# Nanobody substitutions against an Acetobacteraceae response regulator receiver domain

The site on this receiver domain, from an Acetobacteraceae response regulator, posed a problem of fit. A helical face rich in valine and methionine lay beside a loop bearing proline and tyrosine, with a few charged residues around them. Nonpolar side chains offer no hydrogen bonds to steer a partner, so a binder had to match their shape while accommodating their polar neighbours.

Target sequence: MVAHLPDDDTQPTILVVEDETVVRMVTVAMLEDMGFRAEEAANANAAIACLNPARGRPRAVLLDINVPGAQGRDMVSEIRAVWPDLPVVIASGADPEELRLRFRGRQQIDILPKPYANAELRDALGRLGL

Starting nanobody (VHH) sequence: EVQLVESGGGLVQPGGSLRLSCAASGRTSSLIVMAWFRQAPGQEREFVAGILVPVGKTLYADSVRGRFTNSRDNSKNTLYLQMNSLRAEDTAVYYCAATDLVDGSRHRSESLYDYWGQGTLVTVSS

A model of the two together, with the target as the first chain:
């Protein structure tokens, strides 16, 4: 009897946008342990370049809204100009309540306060369907 | 829920060596950083060395780089600090610390760490 394998032969990809090397390295390791592939960007422009349709759609973006080049930009709108419904986890040290107000009404957004643990990252992704 | 126990401190002459151990027990599988801090009399605790557990990368304070080596046992849960070329200014109580939090800007700050050992005294004296 042939056992059916999961339908997805490719691990889903999370784009990690984070400028601090330590946080990015550890976060990638945590995502890989969860069964994801990770693409990395250290600044706003690199993040947008990684979203190029020719590279394929990531399953979600984990976005530090304070990476270099992001000041004064609406990064979620820029991401969604390329992929309109792409889920985004916002990682920030800012007040979570302020962030929830800032992103009120936007679908498929979750807030992940920094600093975060493995369980908090897992939970944030889970709330977005991952 | 994580317990840390240091050992290996003692009296050593300048230029000598010591190896400190930190045994971790309890819910250790979620630890992100394990680190050594030290506190000399009248001083604040300062970062000495750390390891990013998921990736195995070691970090050092500038004052100990090249003299101290941080490592972790593959059987897990024990952190080592090999201290070579010891100097009088290395005299301090050495503390093992750990956290399950990711924070690139604070891994050198004691405030990131929720779990602490009781400390082991290192005295470097002729």
């Amino acid at each position: 009897m042939v056992a059916h394998l999961p339908d997805d032969d490719t691990q889903p990809t999370i784009l990690v946008v984070e400028d601090e090397t330590v946080v990015r390295m550890v976060t990638v390791a945590m995502l890989e342990d969860m069964g994801f592939r990770a693409e990395e960007a250290a600044n706003a422009n690199a993040a947008i370049a990684c979203l190029n349709p020719a590279r394929g759609r990531p399953r979600a973006v984990l976005l530090d809204i304070n990476v270099p080049g992001a000041q004064g930009r609406d990064m979620v709108s820029e991401i969604r100009a390329v992929w309109p419904d792409l889920p985004v986890v916002i990682a920030s040290g800012a007040d979570p309540e302020e962030l929830r107000l800032r992103f009120r009404g936007r679908q498929q957004i979750d807030i992940l306060p920094k600093p975060y643990a493995n369980a908090e990252l897992r939970d944030a992704l889970g709330r977005l369907g991952l | 829920e994580v317990q840390l126990v240091e050992s290996g401190g003692g009296l050593v002459q300048p230029g000598g060596s010591l190896r400190l151990s930190c045994a971790a027990s309890g819910r250790t599988s979620s630890l992100i950083v394990m680190a050594w801090f030290r506190q000399a009399p009248g001083q604040e605790r300062e970062f000495v060395a750390g390891i990013l557990v998921p990736v195995g990368k070691t970090l050092y304070a500038d004052s100990v780089r090249g003299r101290f080596t941080n490592s972790r046992d593959n059987s897990k849960n024990t952190l080592y600090l090999q201290m070579n070329s010891l100097r009088a200014e290395d005299t301090a109580v050495y503390y093992c610390a750990a956290t399950d939090l990711v924070d690139g800007s604070r891994h050198r700050s004691e405030s990131l760490y929720d779990y602490w050992g009781q400390g082991t005294l290192v005295t470097v004296s002729s």

Residues are numbered sequentially along each chain, not by an antibody scheme. All structures and binding outcomes here came from computation, and none was measured.

In the starting model, the nanobody's I32 in CDR1 touched target V26. In CDR2, L52 lay against target V22 and V26, while V55 and K57 met target M25. In CDR3, V102 reached target V23, V26, M30 and Y116 and made a backbone-to-backbone hydrogen bond with Y116. It was flanked by L101 on target P115 and Y116, and by D103 on P115. Substituted positions always belong to the nanobody, and each variant was compared with the incumbent, the best design up to that point.

## D103N

D103N in CDR3 was predicted to diminish binding. The aspartate had rested on target P115, whereas the asparagine variant could not be placed reliably on the target. An amide keeps roughly the same shape without the charge, and the contacts did not explain why that mattered. The starting design remained the incumbent.

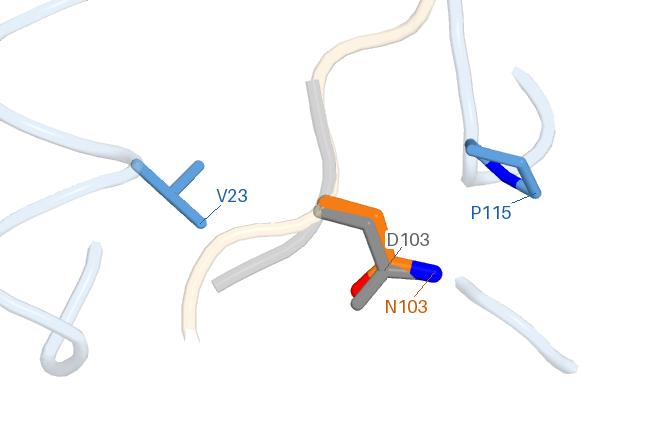
D103N is shown with target V23 and P115, with the old side chain in gray, the new one in orange and target residues in blue. The close-ups each come from a single predicted structure, whose polar contacts are dashed; a bond that most other predictions lack is treated as absent in the text.

## H107R

With H107R, also in CDR3, predicted affinity decreased. The histidine had only grazed target V22, and the variant yielded no dependable model of the complex. A long, charged arginine may have been awkward beside that nonpolar residue, though so faint a contact was thin evidence. H107 was kept.

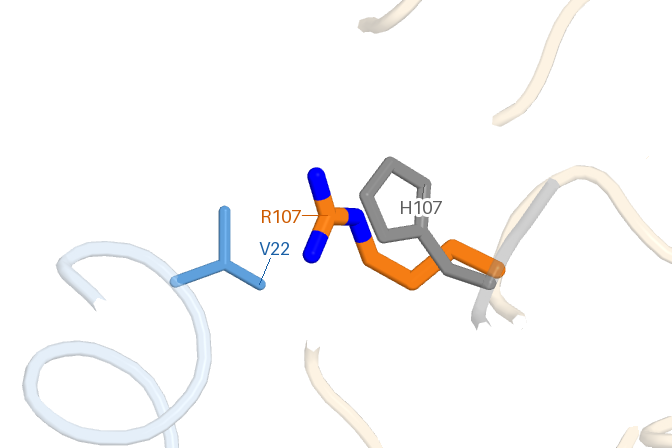
H107R is shown with target V22.

## L52Y

The CDR2 variant L52Y was expected to be a stronger binder. Tyrosine lay on target V22 and V26, as leucine had, and its neighbours extended their reach: nanobody V55 now met target V26, and K57 met target V22. The broad ring plausibly covered the valines better and helped seat the loop against the helix. This variant became the incumbent.

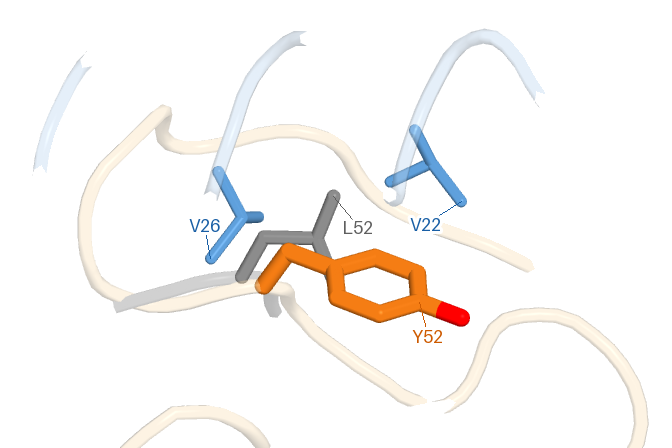
L52Y is shown with target V22 and V26.

## Y52M and P54Y

Together, Y52M and P54Y in CDR2 were predicted to bind far worse. In the incumbent, Y52 had covered target V22 and V26 while P54 brushed target V26 and A29. No trustworthy pose emerged for the variant. Trading a rigid ring for flexible methionine, or crowding in a tyrosine at 54, could each have been responsible. Neither substitution was retained.

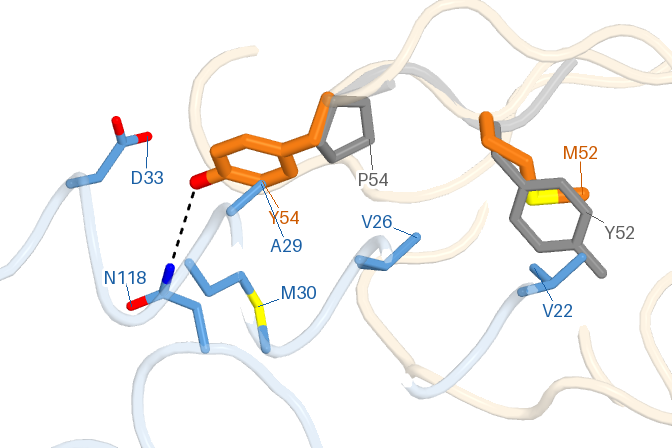
Y52M and P54Y are shown with target V22, V26, A29, M30, D33 and N118.

## V102F and D103V

Pairing V102F with D103V in CDR3 lowered predicted affinity. Phenylalanine kept the contacts with target V23, V26 and Y116 and the backbone hydrogen bond, but missed target M30. V103 sat on target P115 as the aspartate had, and nanobody I32 lost touch with target V26. Coverage of the helix thus shrank, although this variant alone could not show which substitution was responsible. The incumbent stood.

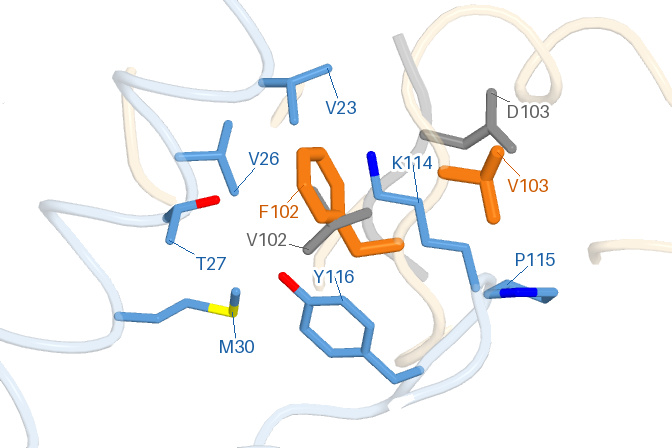
V102F and D103V are shown with target V23, V26, T27, M30, K114, P115 and Y116.

## V102F

On its own, V102F was predicted to boost binding. The ring engaged target V23, V26, M30 and Y116, and the backbone hydrogen bond to Y116 persisted. Nanobody D103 gained a contact with target K114, while I32 again let go of target V26. The larger side chain probably filled the nonpolar space between helix and loop more completely.

The comparison also implicated D103V in the preceding loss, perhaps because a residue branched next to the backbone altered how the loop sat. V102F joined L52Y in the incumbent.

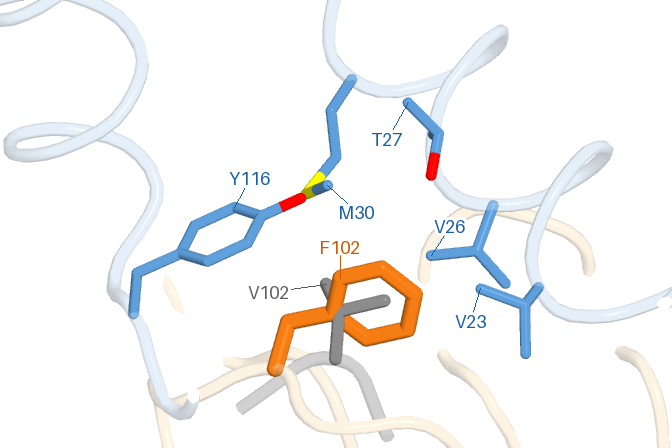
V102F is shown with target V23, V26, T27, M30 and Y116.

## D103G

D103G left predicted affinity about the same. Aspartate had contacted target K114 and P115, whereas glycine merely skimmed P115. The carboxylate was therefore apparently dispensable in this background, and lost charge could not be a general explanation for the asparagine and valine results. Local loop geometry may have mattered more. D103 stayed.

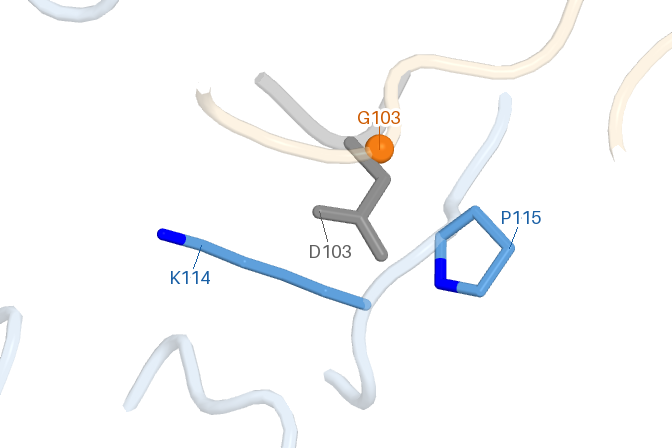
D103G is shown with target K114 and P115.

## Y52R

Y52R was expected to be a much weaker binder. The tyrosine's packing on target V22 and V26 gave way to a complex that could not be modelled with confidence. Arginine would have brought a strongly hydrated charge onto valines that could not compensate for its burial, a likely cost. The incumbent kept Y52.

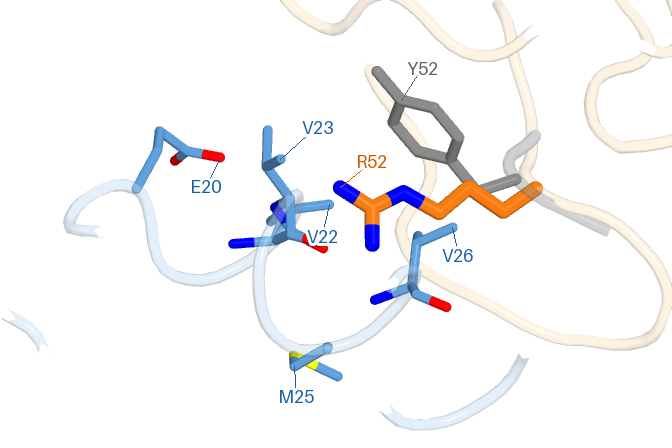
Y52R, with the variant laid onto the earlier design's pose, is shown with target E20, V22, V23, M25 and V26.

## L101I and R106K

Predicted affinity fell sharply with L101I and R106K in CDR3. L101 had by then been lying along target P115, Y116 and A117, and R106 had just reached P115. The variant's placement was too uncertain to assign contacts. Isoleucine branches closer to the backbone than leucine and may have fitted this loop poorly, but its effect could not be separated from that of the lysine. Both were discarded.

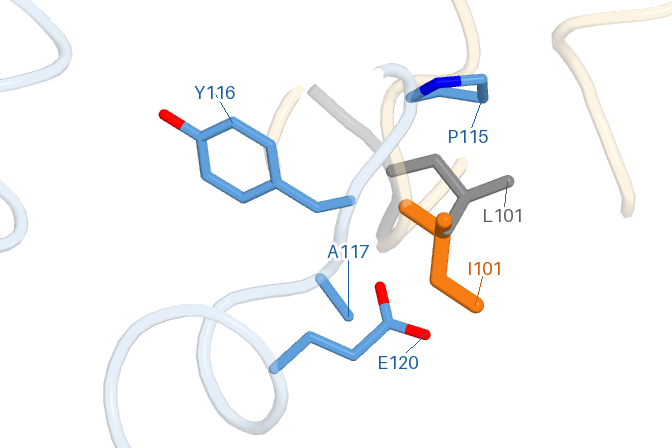
L101I, with the variant laid onto the earlier design's pose, is shown with target P115, Y116, A117 and E120.

## S30G and I32F

The CDR1 pair S30G and I32F was predicted to diminish binding greatly. Serine's marginal contact with target N118 disappeared with glycine. I32 had been resting on target M30, and phenylalanine spread across target V26, M30, A117 and N118, while nanobody D103 lost target K114. Wider contact did not mean a better predicted interface. The ring may have crowded the neighbouring CDR3, or glycine may have loosened CDR1, but the contacts did not settle it. The incumbent was unchanged.

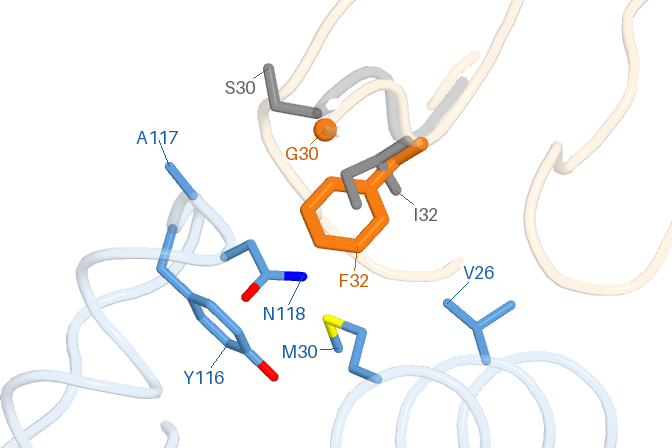
S30G and I32F are shown with target V26, M30, Y116, A117 and N118.

## Y52N

The Y52N variant was predicted to bind much worse. With the ring gone from target V22 and V26, no convincing pose was found. Asparagine is short and polar, and presumably could not cover the valines. Taken with the leucine and arginine results, this suggested a need for nonpolar surface at 52, best supplied by tyrosine, which remained.

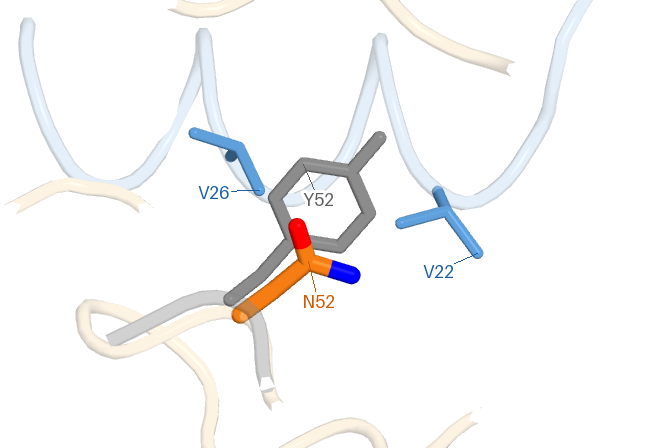
Y52N is shown with target V22 and V26.

## P54L

P54L in CDR2 increased predicted affinity. Proline had scarcely reached target V26 and A29, but leucine settled on target A29 and M30. Elsewhere, nanobody S105 gained a hydrogen bond to target E20, and D103 lost its contact with target K114. Leucine likely extended the nonpolar coverage along the helix. The earlier tyrosine here had come with Y52M, so it set no clear size limit. P54L was carried forward.

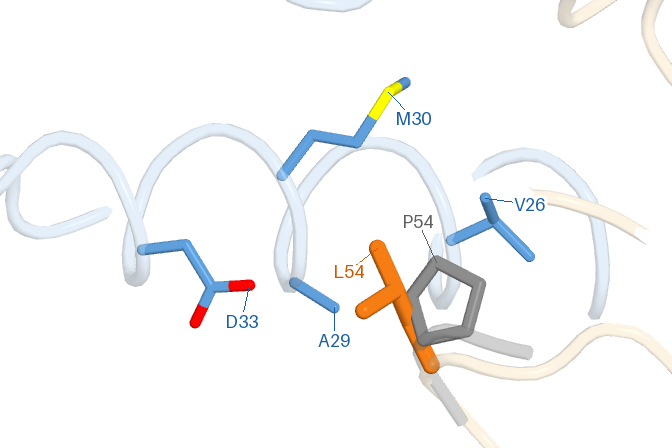
P54L is shown with target V26, A29, M30 and D33.

## D100I and S109R

Combining D100I and S109R in CDR3 was predicted to boost binding. The aspartate had hovered near target Y116, A117 and N118, and isoleucine packed against A117. Position 109 made no lasting target contact as either serine or arginine. Replacing a charge with a hydrocarbon beside alanine was the more visible explanation, but neither substitution was tested alone. Both entered the incumbent.

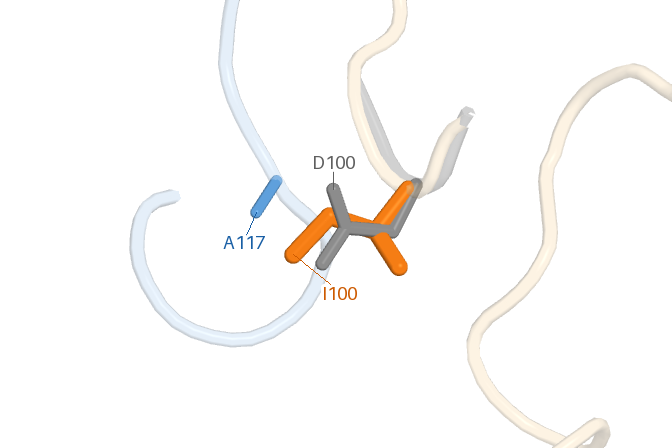
D100I is shown with target A117.

## L101V

L101V was expected to be a weaker binder. Valine still touched target P115 and Y116 but fell short of A117, and nanobody I100 lost A117 as well. The shorter side chain seemed to leave that end of the target loop uncovered. L101 was retained.

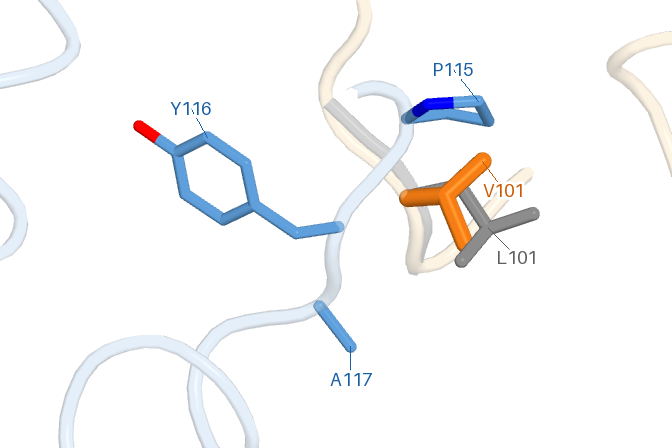
L101V is shown with target P115, Y116 and A117.

## L101S

Predicted affinity decreased with L101S. Where leucine had spanned target P115, Y116 and A117, serine made only glancing contact with P115 and Y116. A small hydroxyl-bearing side chain offers little to such a surface. Along with the valine and isoleucine variants, this was consistent with a preference for leucine's reach and shape, and the incumbent stood.

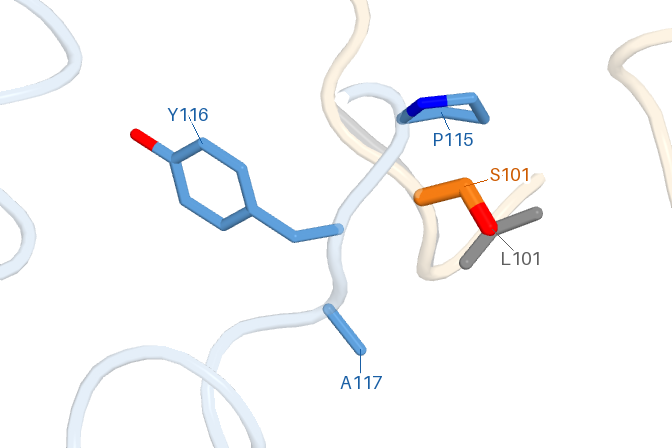
L101S is shown with target P115, Y116 and A117.

## S105E

S105E in CDR3 made no clear difference to predicted binding. Serine's hydrogen bond to target E20 was replaced by a glutamate close to that same negative charge. The expected repulsion did not show in the outcome, possibly because water screened it or the hydrogen bond had contributed little. S105 stayed.

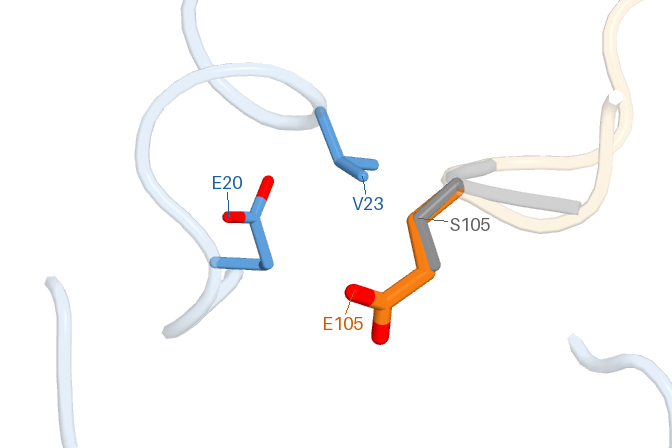
S105E is shown with target E20 and V23.

## The final design and what the target favored

The best design carried L52Y, P54L, D100I, V102F and S109R. It was predicted to bind far better than the start, and its interface was modelled with confidence.

Final nanobody sequence: EVQLVESGGGLVQPGGSLRLSCAASGRTSSLIVMAWFRQAPGQEREFVAGIYVLVGKTLYADSVRGRFTNSRDNSKNTLYLQMNSLRAEDTAVYYCAATILFDGSRHRRESLYDYWGQGTLVTVSS

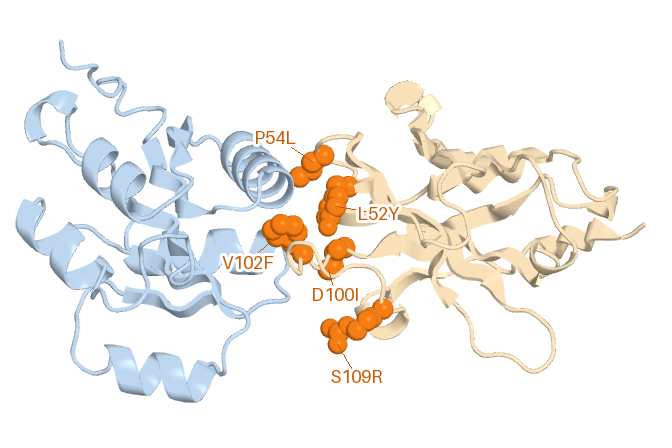
The whole final complex is shown with the target in pale blue, the nanobody in pale orange and the side chains that differ from the start as orange spheres.

The predictions favored well-fitted nonpolar side chains across the target's helix and adjacent loop. On the helix, that meant an aromatic ring at nanobody position 52 over target V22 and V26, and leucine at 54 on target A29 and M30, supported by nanobody I32, V55 and K57. Phenylalanine at 102 bridged target V23, V26, M30 and Y116 while preserving the backbone hydrogen bond. Along target P115 to A117, leucine was preferred at 101, with nanobody L112 also on P115. Isoleucine at 100 suited target A117, though its benefit was seen only together with S109R.

The predictions argued against charged or small polar residues at 52, shorter side chains at 101, asparagine or valine at 103, and arginine at 107. They also disfavored the pairs Y52M with P54Y, L101I with R106K, and S30G with I32F. The side-chain contacts of nanobody D103 and S105 appeared less important, since glycine and glutamate, respectively, were tolerated there.